Student: What surface does this binder cover?

Tutor: Two of its helices lie across a patch of loops and short helical stretches on a TlpA family protein disulfide reductase from Bacteroidota. Every structure here is computed, and binding outcomes are judged from those models rather than measured.

Student: Here is the target, possibly one domain of the protein: MTNKIIYTIAFCLLLSFNLQAQQVKLITVSQMESRIKQGKDTTYVINFWATWCKPCVKELPEFERFKMAVKGKPVKVILISTDLKSKLESGVQPFVKSHRLTGEVYLLNEAPNSYNEKISADWSGALPGTLIMKNGKKKFHEAAYTYDELVAAVKQVD

And the starting minibinder, our first parent: DIIPKIKYFEQFLEQDVTDIDEVYTIYNQVIEFYYENKDKLSPEEMKRMRRVLRRLRRRIYRLQ

The predicted pose of the binder on its target:
């Protein structure tokens, strides 16, 4: 009886871990730069968005589709929210859950309006913005992407 | 028409609007206009639109 109870509790705990929502982590620009240096010949597609940005919300499914299409390839998609840090639990985390955003999802841990030029000198800070980077070559796109546009943009960084 | 629309957005920024939902609405209108017209903007119009976007984003962060 006691062994069956232990296995039942452990199984329920394992199922609970598998059902937990994607946890959004904080990231600085410096940490992002360190993250994108980890990959050998890897293309990084880094999308900057916010929960209040309607064009961002409309394009996120294109990035999820792209993420599935490049699975197993040396291409990594990273989603970075520019919402205020104070909105992590009340806004960003629920948004990620309800919109089923997958993989690497972060909230930018930088002072407001302090980071756009660090990411790309030409970036006005307009959302959405996407940084595509491979082996030190980078391209910044200050607009929404369709799936086909994103595929083409990734090829151009090669 | 590009010039009257840019002036409209700039005039919004001269007002002391503190209702964040109103500011979100204008920001999304500016983004939509900017993306629809980005290839048609002169260098000066581009500079004005980028400044509008920057000022609106700053106001959003202050009001949140």
């Amino acid at each position: 009886m006691t062994n069956k109870i232990i296995y039942t509790i452990a199984f329920c705990l394992l199922l609970s871990f598998n059902l937990q929502a994607q946890q959004v982590k904080l990231i600085t620009v410096s940490q992002m730069e360190s993250r994108i240096k980890q990959g050998k010949d890897t293309t990084y597609v880094i999308n900057f968005w916010a929960t209040w940005c309607k064009p961002c919300v409309k394009e996120l499914p294109e990035f999820e589709r792209f993420k599935m299409a490049v699975k197993g390839k040396p291409v990594k998609v990273i989603l970075i929210s520019t919402d205020l840090k104070s909105k992590l639990e009340s806004g960003v985390q629920p948004f990620v859950k309800s919109h089923r955003l997958t993989g690497e999802v972060y909230l930018l841990n930088e002072a407001p309006n302090s980071y756009n030029e660090k990411i790309s000198a030409d970036w006005s800070g307009a959302l959405p913005g996407t940084l595509i980077m491979k082996n030190g070559k980078k391209k910044f796109h200050e607009a929404a992407y369709t799936y086909d546009e994103l595929v083409a943009a990734v090829k151009q960084v090669d | 028409d590009i010039i009257p629309k840019i002036k409209y957005f700039e005039q919004f920024l001269e007002q002391d609007v503190t209702d964040i939902d109103e500011v979100y609405t204008i920001y999304n209108q500016v983004i939509e206009f900017y993306y629809e017209n980005k290839d048609k903007l002169s260098p000066e119009e581009m500079k004005r639109m980028r400044r509008v976007l920057r000022r609106l984003r700053r106001r959003i962060y202050r009001l949140q």

Round one is K38E. The binder's Lys38 hydrogen-bonds to the target's Glu142 backbone.

Tutor: That is a predicted loss, with no reliable placement of the binder. Two neighboring acids probably repel.

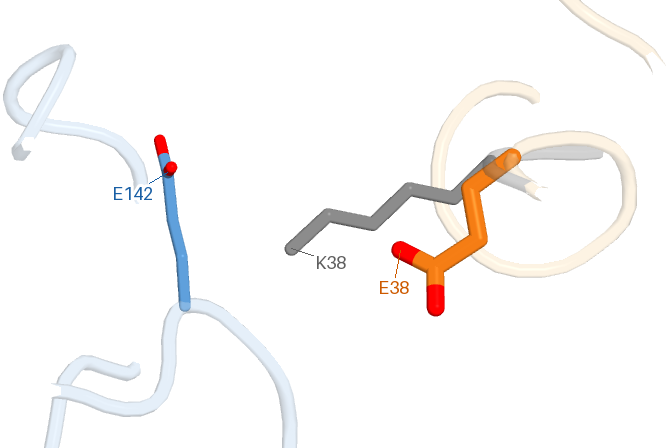
K38E near Glu142, overlaid on the parent's pose, with the old side chain gray, the new orange and target residues blue. The close-ups each come from a single predicted structure, whose polar contacts are dashed; the discussion ignores those that don't recur across predictions.

Student: What about R58E? Arg58 only grazes the target's Asn113.

Tutor: Predicted binding holds level. Glutamate grazes it too, so charge seems unimportant here. The parent stays.

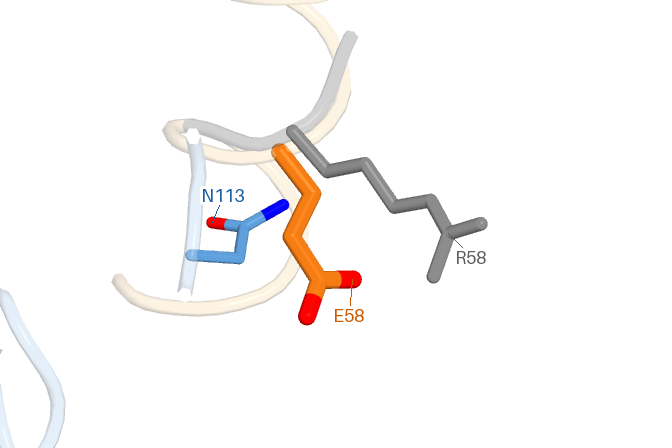
R58E beside Asn113.

Student: Next come Y35K, L53A and R57M together. On the target, Tyr35 bonds to Leu127's backbone and touches Pro128 and Ala143; Leu53 brushes Ser124 and Ala126; Arg57 bonds to Asn113, Asn116 and Gly125's backbone.

Tutor: They are predicted to weaken binding, and the pose becomes uncertain. Losing arginine's hydrogen bonds could matter, but no single edit can be blamed.

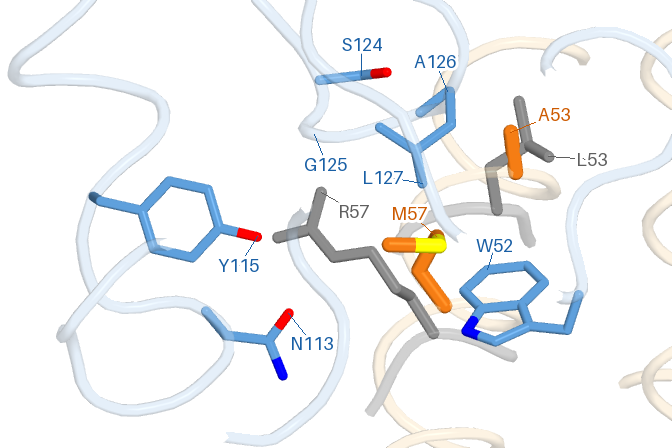
R57M and L53A near Asn113, Ser124, Gly125 and Ala126.

Student: And Y24R, where tyrosine rests against the target's Trp52?

Tutor: A predicted loss, without a dependable pose. A flexible, charged chain is probably a poorer partner for tryptophan than a ring.

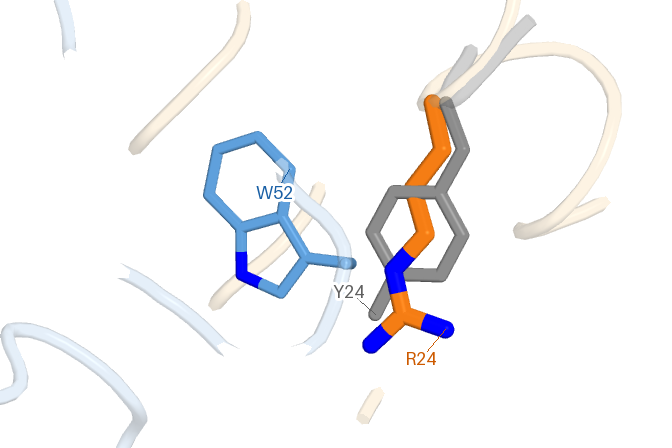
Y24R beside Trp52.

Student: Now R50M, L53S and R54Q. Arg50 forms a salt bridge with the target's Glu142, bonds to its Asp122 backbone and touches its Ser124, which Leu53 and Arg54 skim.

Tutor: The trio is predicted to weaken binding. No trustworthy pose emerges; the missing salt bridge is one possible cause among several. We still keep the starting parent.

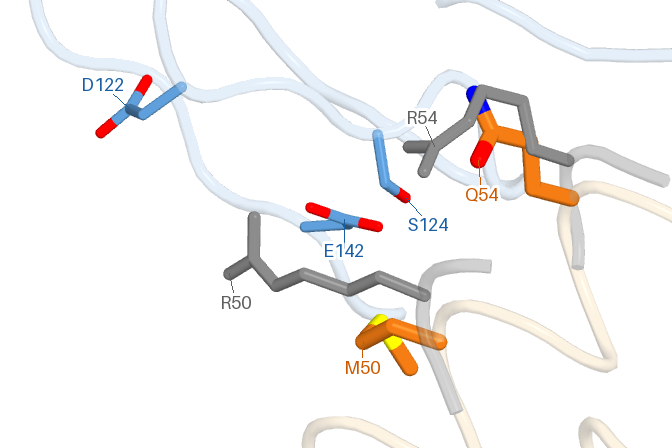
R50M and R54Q near Asp122, Ser124 and Glu142.

Student: What does Y27M do? Tyr27 lies against the target's Trp52 and bonds to its Leu127 backbone.

Tutor: It brings a large predicted gain and becomes the parent. Methionine keeps only the Trp52 contact, but the binder's Ile31 now reaches Trp52 too, and its Tyr35 meets the target's Ala126. A slimmer, flexible side chain may let the helix settle better.

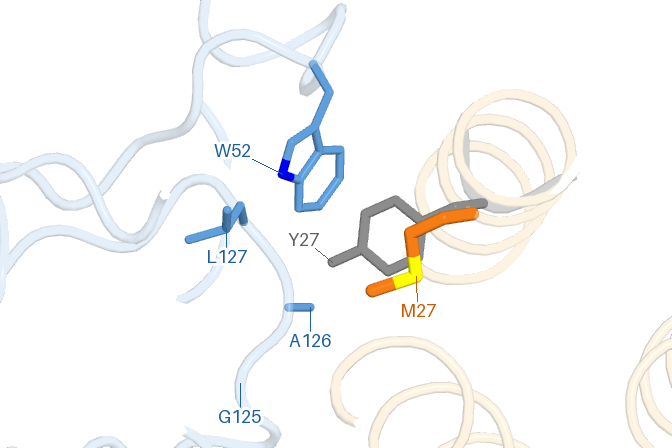
Y27M among Trp52, Gly125, Ala126 and Leu127.

Student: Then N28L? Asn28 hydrogen-bonds to the target's backbone at Trp52 and Lys54.

Tutor: The predicted loss is large, and the binder has no convincing placement. Leucine's side chain cannot make those bonds, which likely explains it.

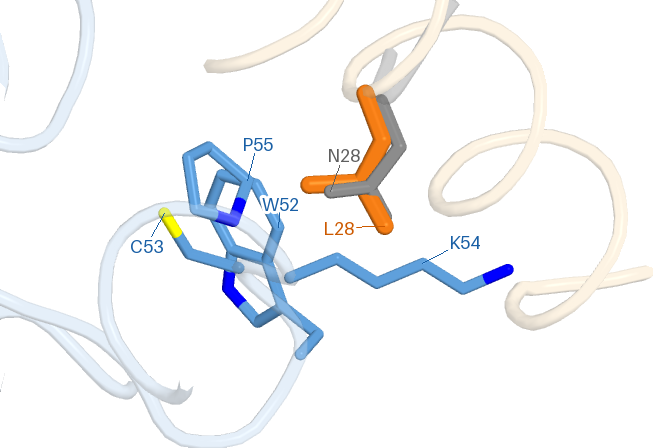
N28L, overlaid on the parent's pose, near Trp52 and Lys54.

Student: How about I31F, given that Ile31 touches the target's Trp52?

Tutor: It is predicted to strengthen binding greatly, so we carry it forward. Phenylalanine contacts the target's Trp52, Cys53, Ala126 and Leu127, apparently filling a hydrophobic space between two loops.

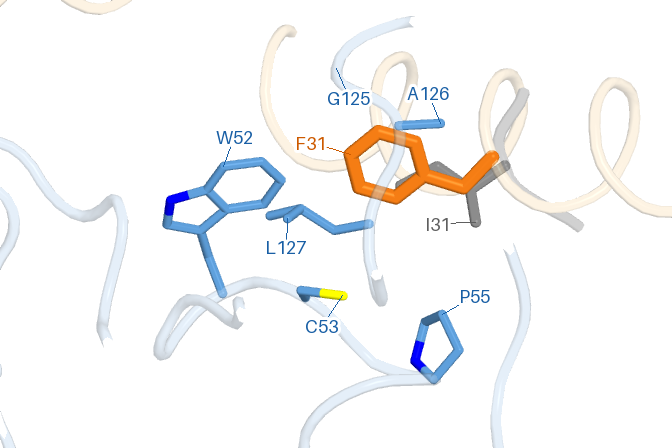
I31F among Trp52, Cys53, Ala126 and Leu127.

Student: Back to Asn28 and its backbone bonds: what about N28D?

Tutor: A large predicted loss, with the pose unresolved. Aspartate has nearly the same shape but lacks the amide's hydrogen-bond donor. Together with leucine, that suggests donating a bond matters here.

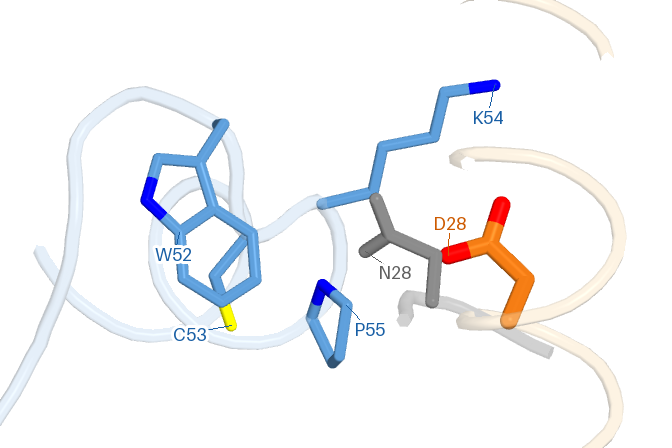
N28D near Trp52 and Lys54.

Student: This round is L53V. Leu53 now sits against the target's Ser124 and Ala126.

Tutor: Binding is predicted to weaken, so the parent stands. Valine touches Gly125 and Ala126 instead, and the binder's Arg57 rearranges, leaving the target's Tyr115. The shorter side chain may support that arginine less well in this parent.

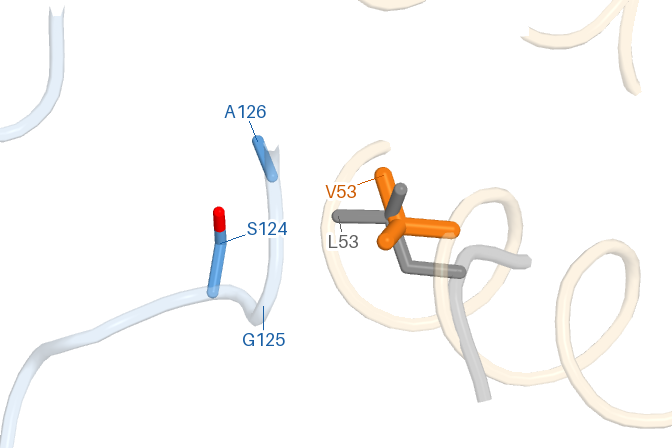
L53V beside Ser124, Gly125 and Ala126.

Student: And Y34K? Tyr34 touches the target's Ser124 and Ala126 and hydrogen-bonds to its Glu142.

Tutor: That gives a large predicted loss. Lysine finds no lasting contact, the binder shifts, and its Asn28 loses both backbone bonds. The ring may help hold the helix in position.

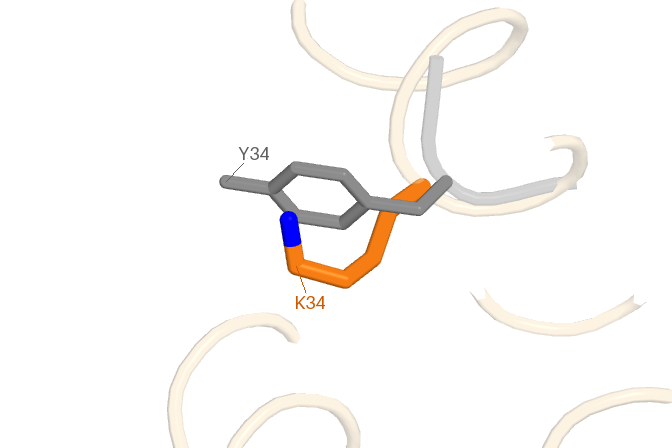
Y34K, with the old binder overlaid on the new pose and no target residue close enough to draw.

Student: Now Y35L, R58W and I60H. On the target, Tyr35 spans Ala126 to Pro128 plus Glu142 and Ala143, with backbone hydrogen bonds; Arg58 bonds to Asn113; Ile60 touches Leu84.

Tutor: Together they give a predicted gain and form the new parent. Leu35 keeps Ala126 and Glu142, Trp58 covers Pro112 and Asn113, and His60 touches both Trp52 and Leu84. The binder's Lys38 also gains a salt bridge to Glu142. Better packing may outweigh the lost hydrogen bonds, but the credit is shared.

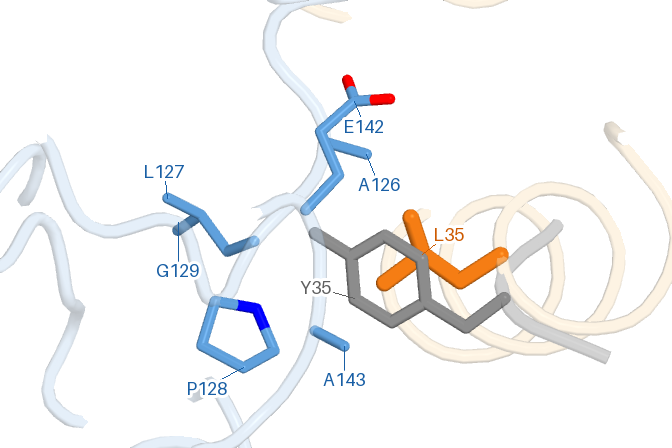
Y35L near Ala126, Pro128, Glu142 and Ala143.

Student: What of Q64D? Gln64 touches the target's Leu84 and bonds to its Lys85 backbone.

Tutor: Predicted binding is essentially unchanged, and we keep glutamine. Aspartate adds bonds to the target's Ser86, but at a chain end these may be worth little.

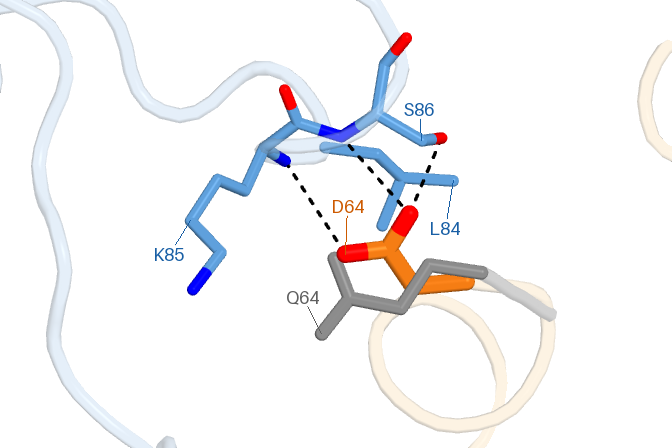
Q64D beside Leu84, Lys85 and Ser86.

Student: L53V returns on this parent, where Leu53 touches only the target's Ala126.

Tutor: This time there is no real predicted change, and leucine stays. Valine moves to Gly125, while the binder's Arg57 trades bonds to the target's Asn116 and Ser124 for Thr82, Tyr115 and Gly125. Those replacements may compensate, so an edit's cost can depend on its parent.

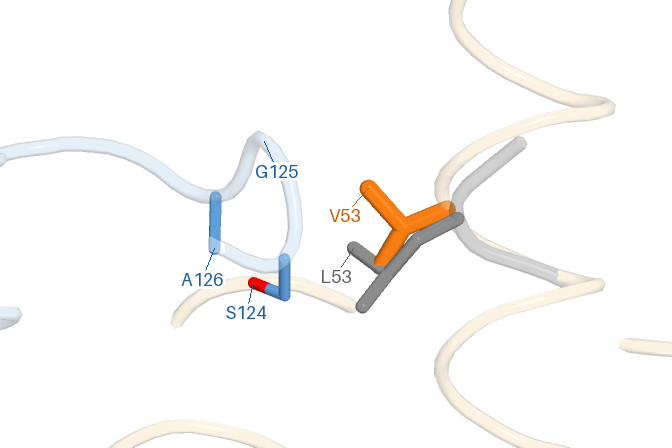
L53V near Ser124, Gly125 and Ala126.

Student: And L63I? Leu63 hardly reaches the target's Leu84.

Tutor: The prediction is level, so it isn't adopted. Isoleucine makes no persistent contact, but there was little to lose.

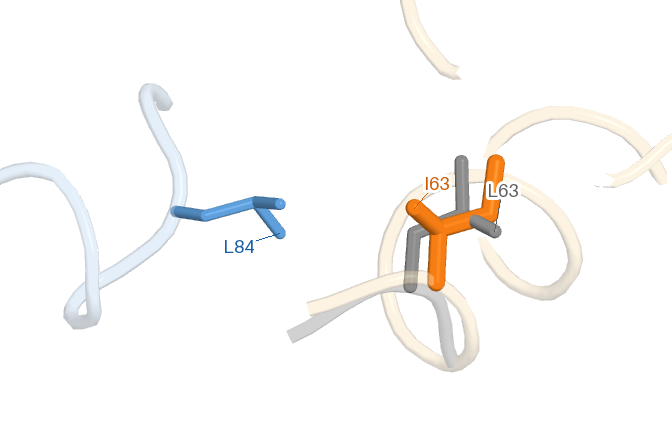
L63I near Leu84.

Student: What happens with W58E, where tryptophan covers the target's Pro112 and Asn113?

Tutor: Predicted binding stays about the same, as does the parent. Glutamate keeps Pro112, and the binder's Arg50 gains a salt bridge to the target's Glu117. Tryptophan thus seems dispensable, and unlikely to explain the earlier three-edit gain alone.

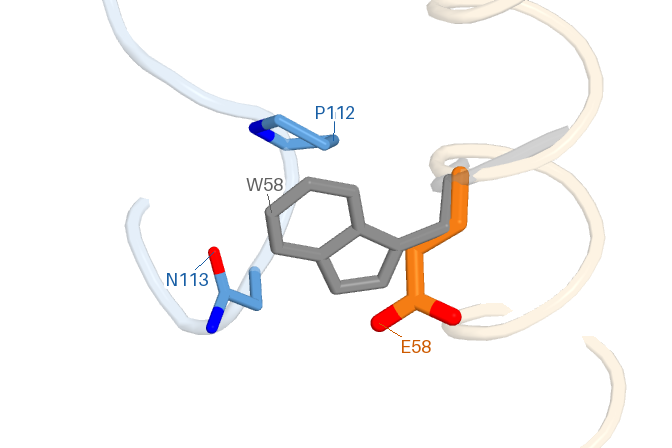
W58E beside Pro112 and Asn113.

Student: How does Y34H fare? Tyr34 now touches just the target's Ser124.

Tutor: Neither a predicted gain nor a loss; tyrosine remains. Histidine keeps that contact and adds a hydrogen bond to Ser124. Though lysine was tested on an earlier parent, the contrast suggests a ring suits this spot.

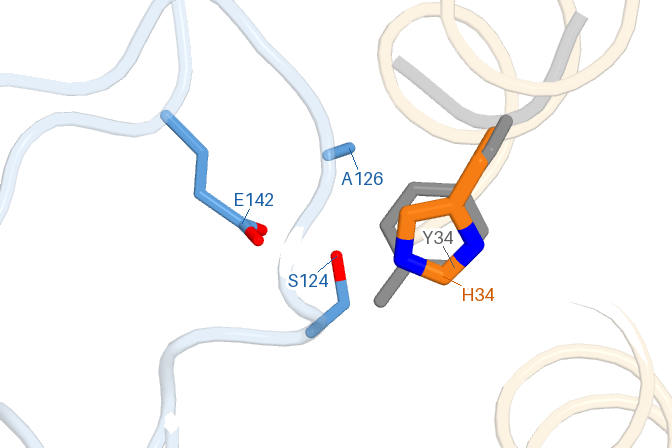
Y34H near Ser124, Ala126 and Glu142.

Student: And H60F? His60 touches the target's Trp52 and Leu84.

Tutor: It is predicted to weaken binding sharply. Phenylalanine keeps only Trp52, and the binder's Arg57 loses the target's Tyr115 and Asn116. Since isoleucine served earlier, the larger ring's fit is a likelier problem than its hydrophobicity.

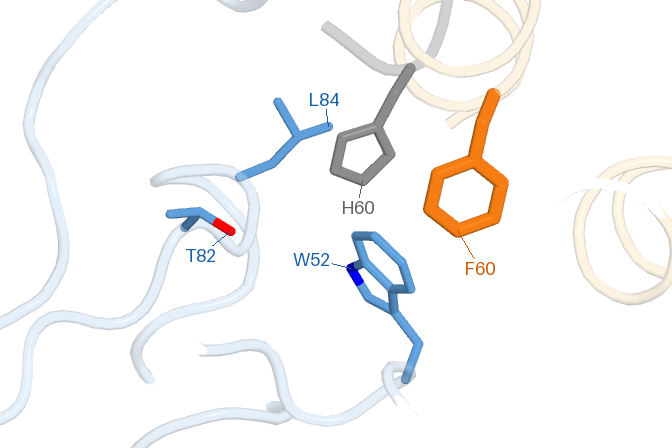
H60F near Trp52, Thr82 and Leu84.

Student: Which design comes out best?

Tutor: The parent carrying Y27M, I31F, Y35L, R58W and I60H, a large predicted gain over the start, with a confidently modelled interface: DIIPKIKYFEQFLEQDVTDIDEVYTIMNQVFEFYLENKDKLSPEEMKRMRRVLRRLRWRHYRLQ

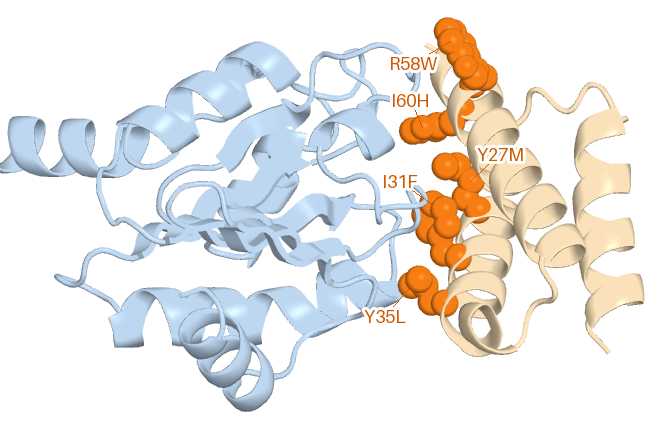
The final complex, with the target pale blue, the binder pale orange and side chains differing from the start as orange spheres.

Student: So what does this target want?

Tutor: The predictions favor surrounding its Trp52 with well-fitted binder side chains: tyrosine at 24, flexible methionine at 27, histidine at 60, and phenylalanine at 31, which also reaches the target's Ala126 and Leu127. They favor asparagine at 28 for backbone hydrogen bonds, a ring at 34 against the target's Ser124, and lysine at 38 facing its Glu142.

Binder Leu35 and Arg57 contribute contacts too, though neither was edited alone, and leucine is the safer choice at 53. Positions 58, 63 and 64 tolerate the edits tried. The models argue against arginine at 24, leucine or aspartate at 28, lysine at 34, glutamate at 38 and phenylalanine at 60.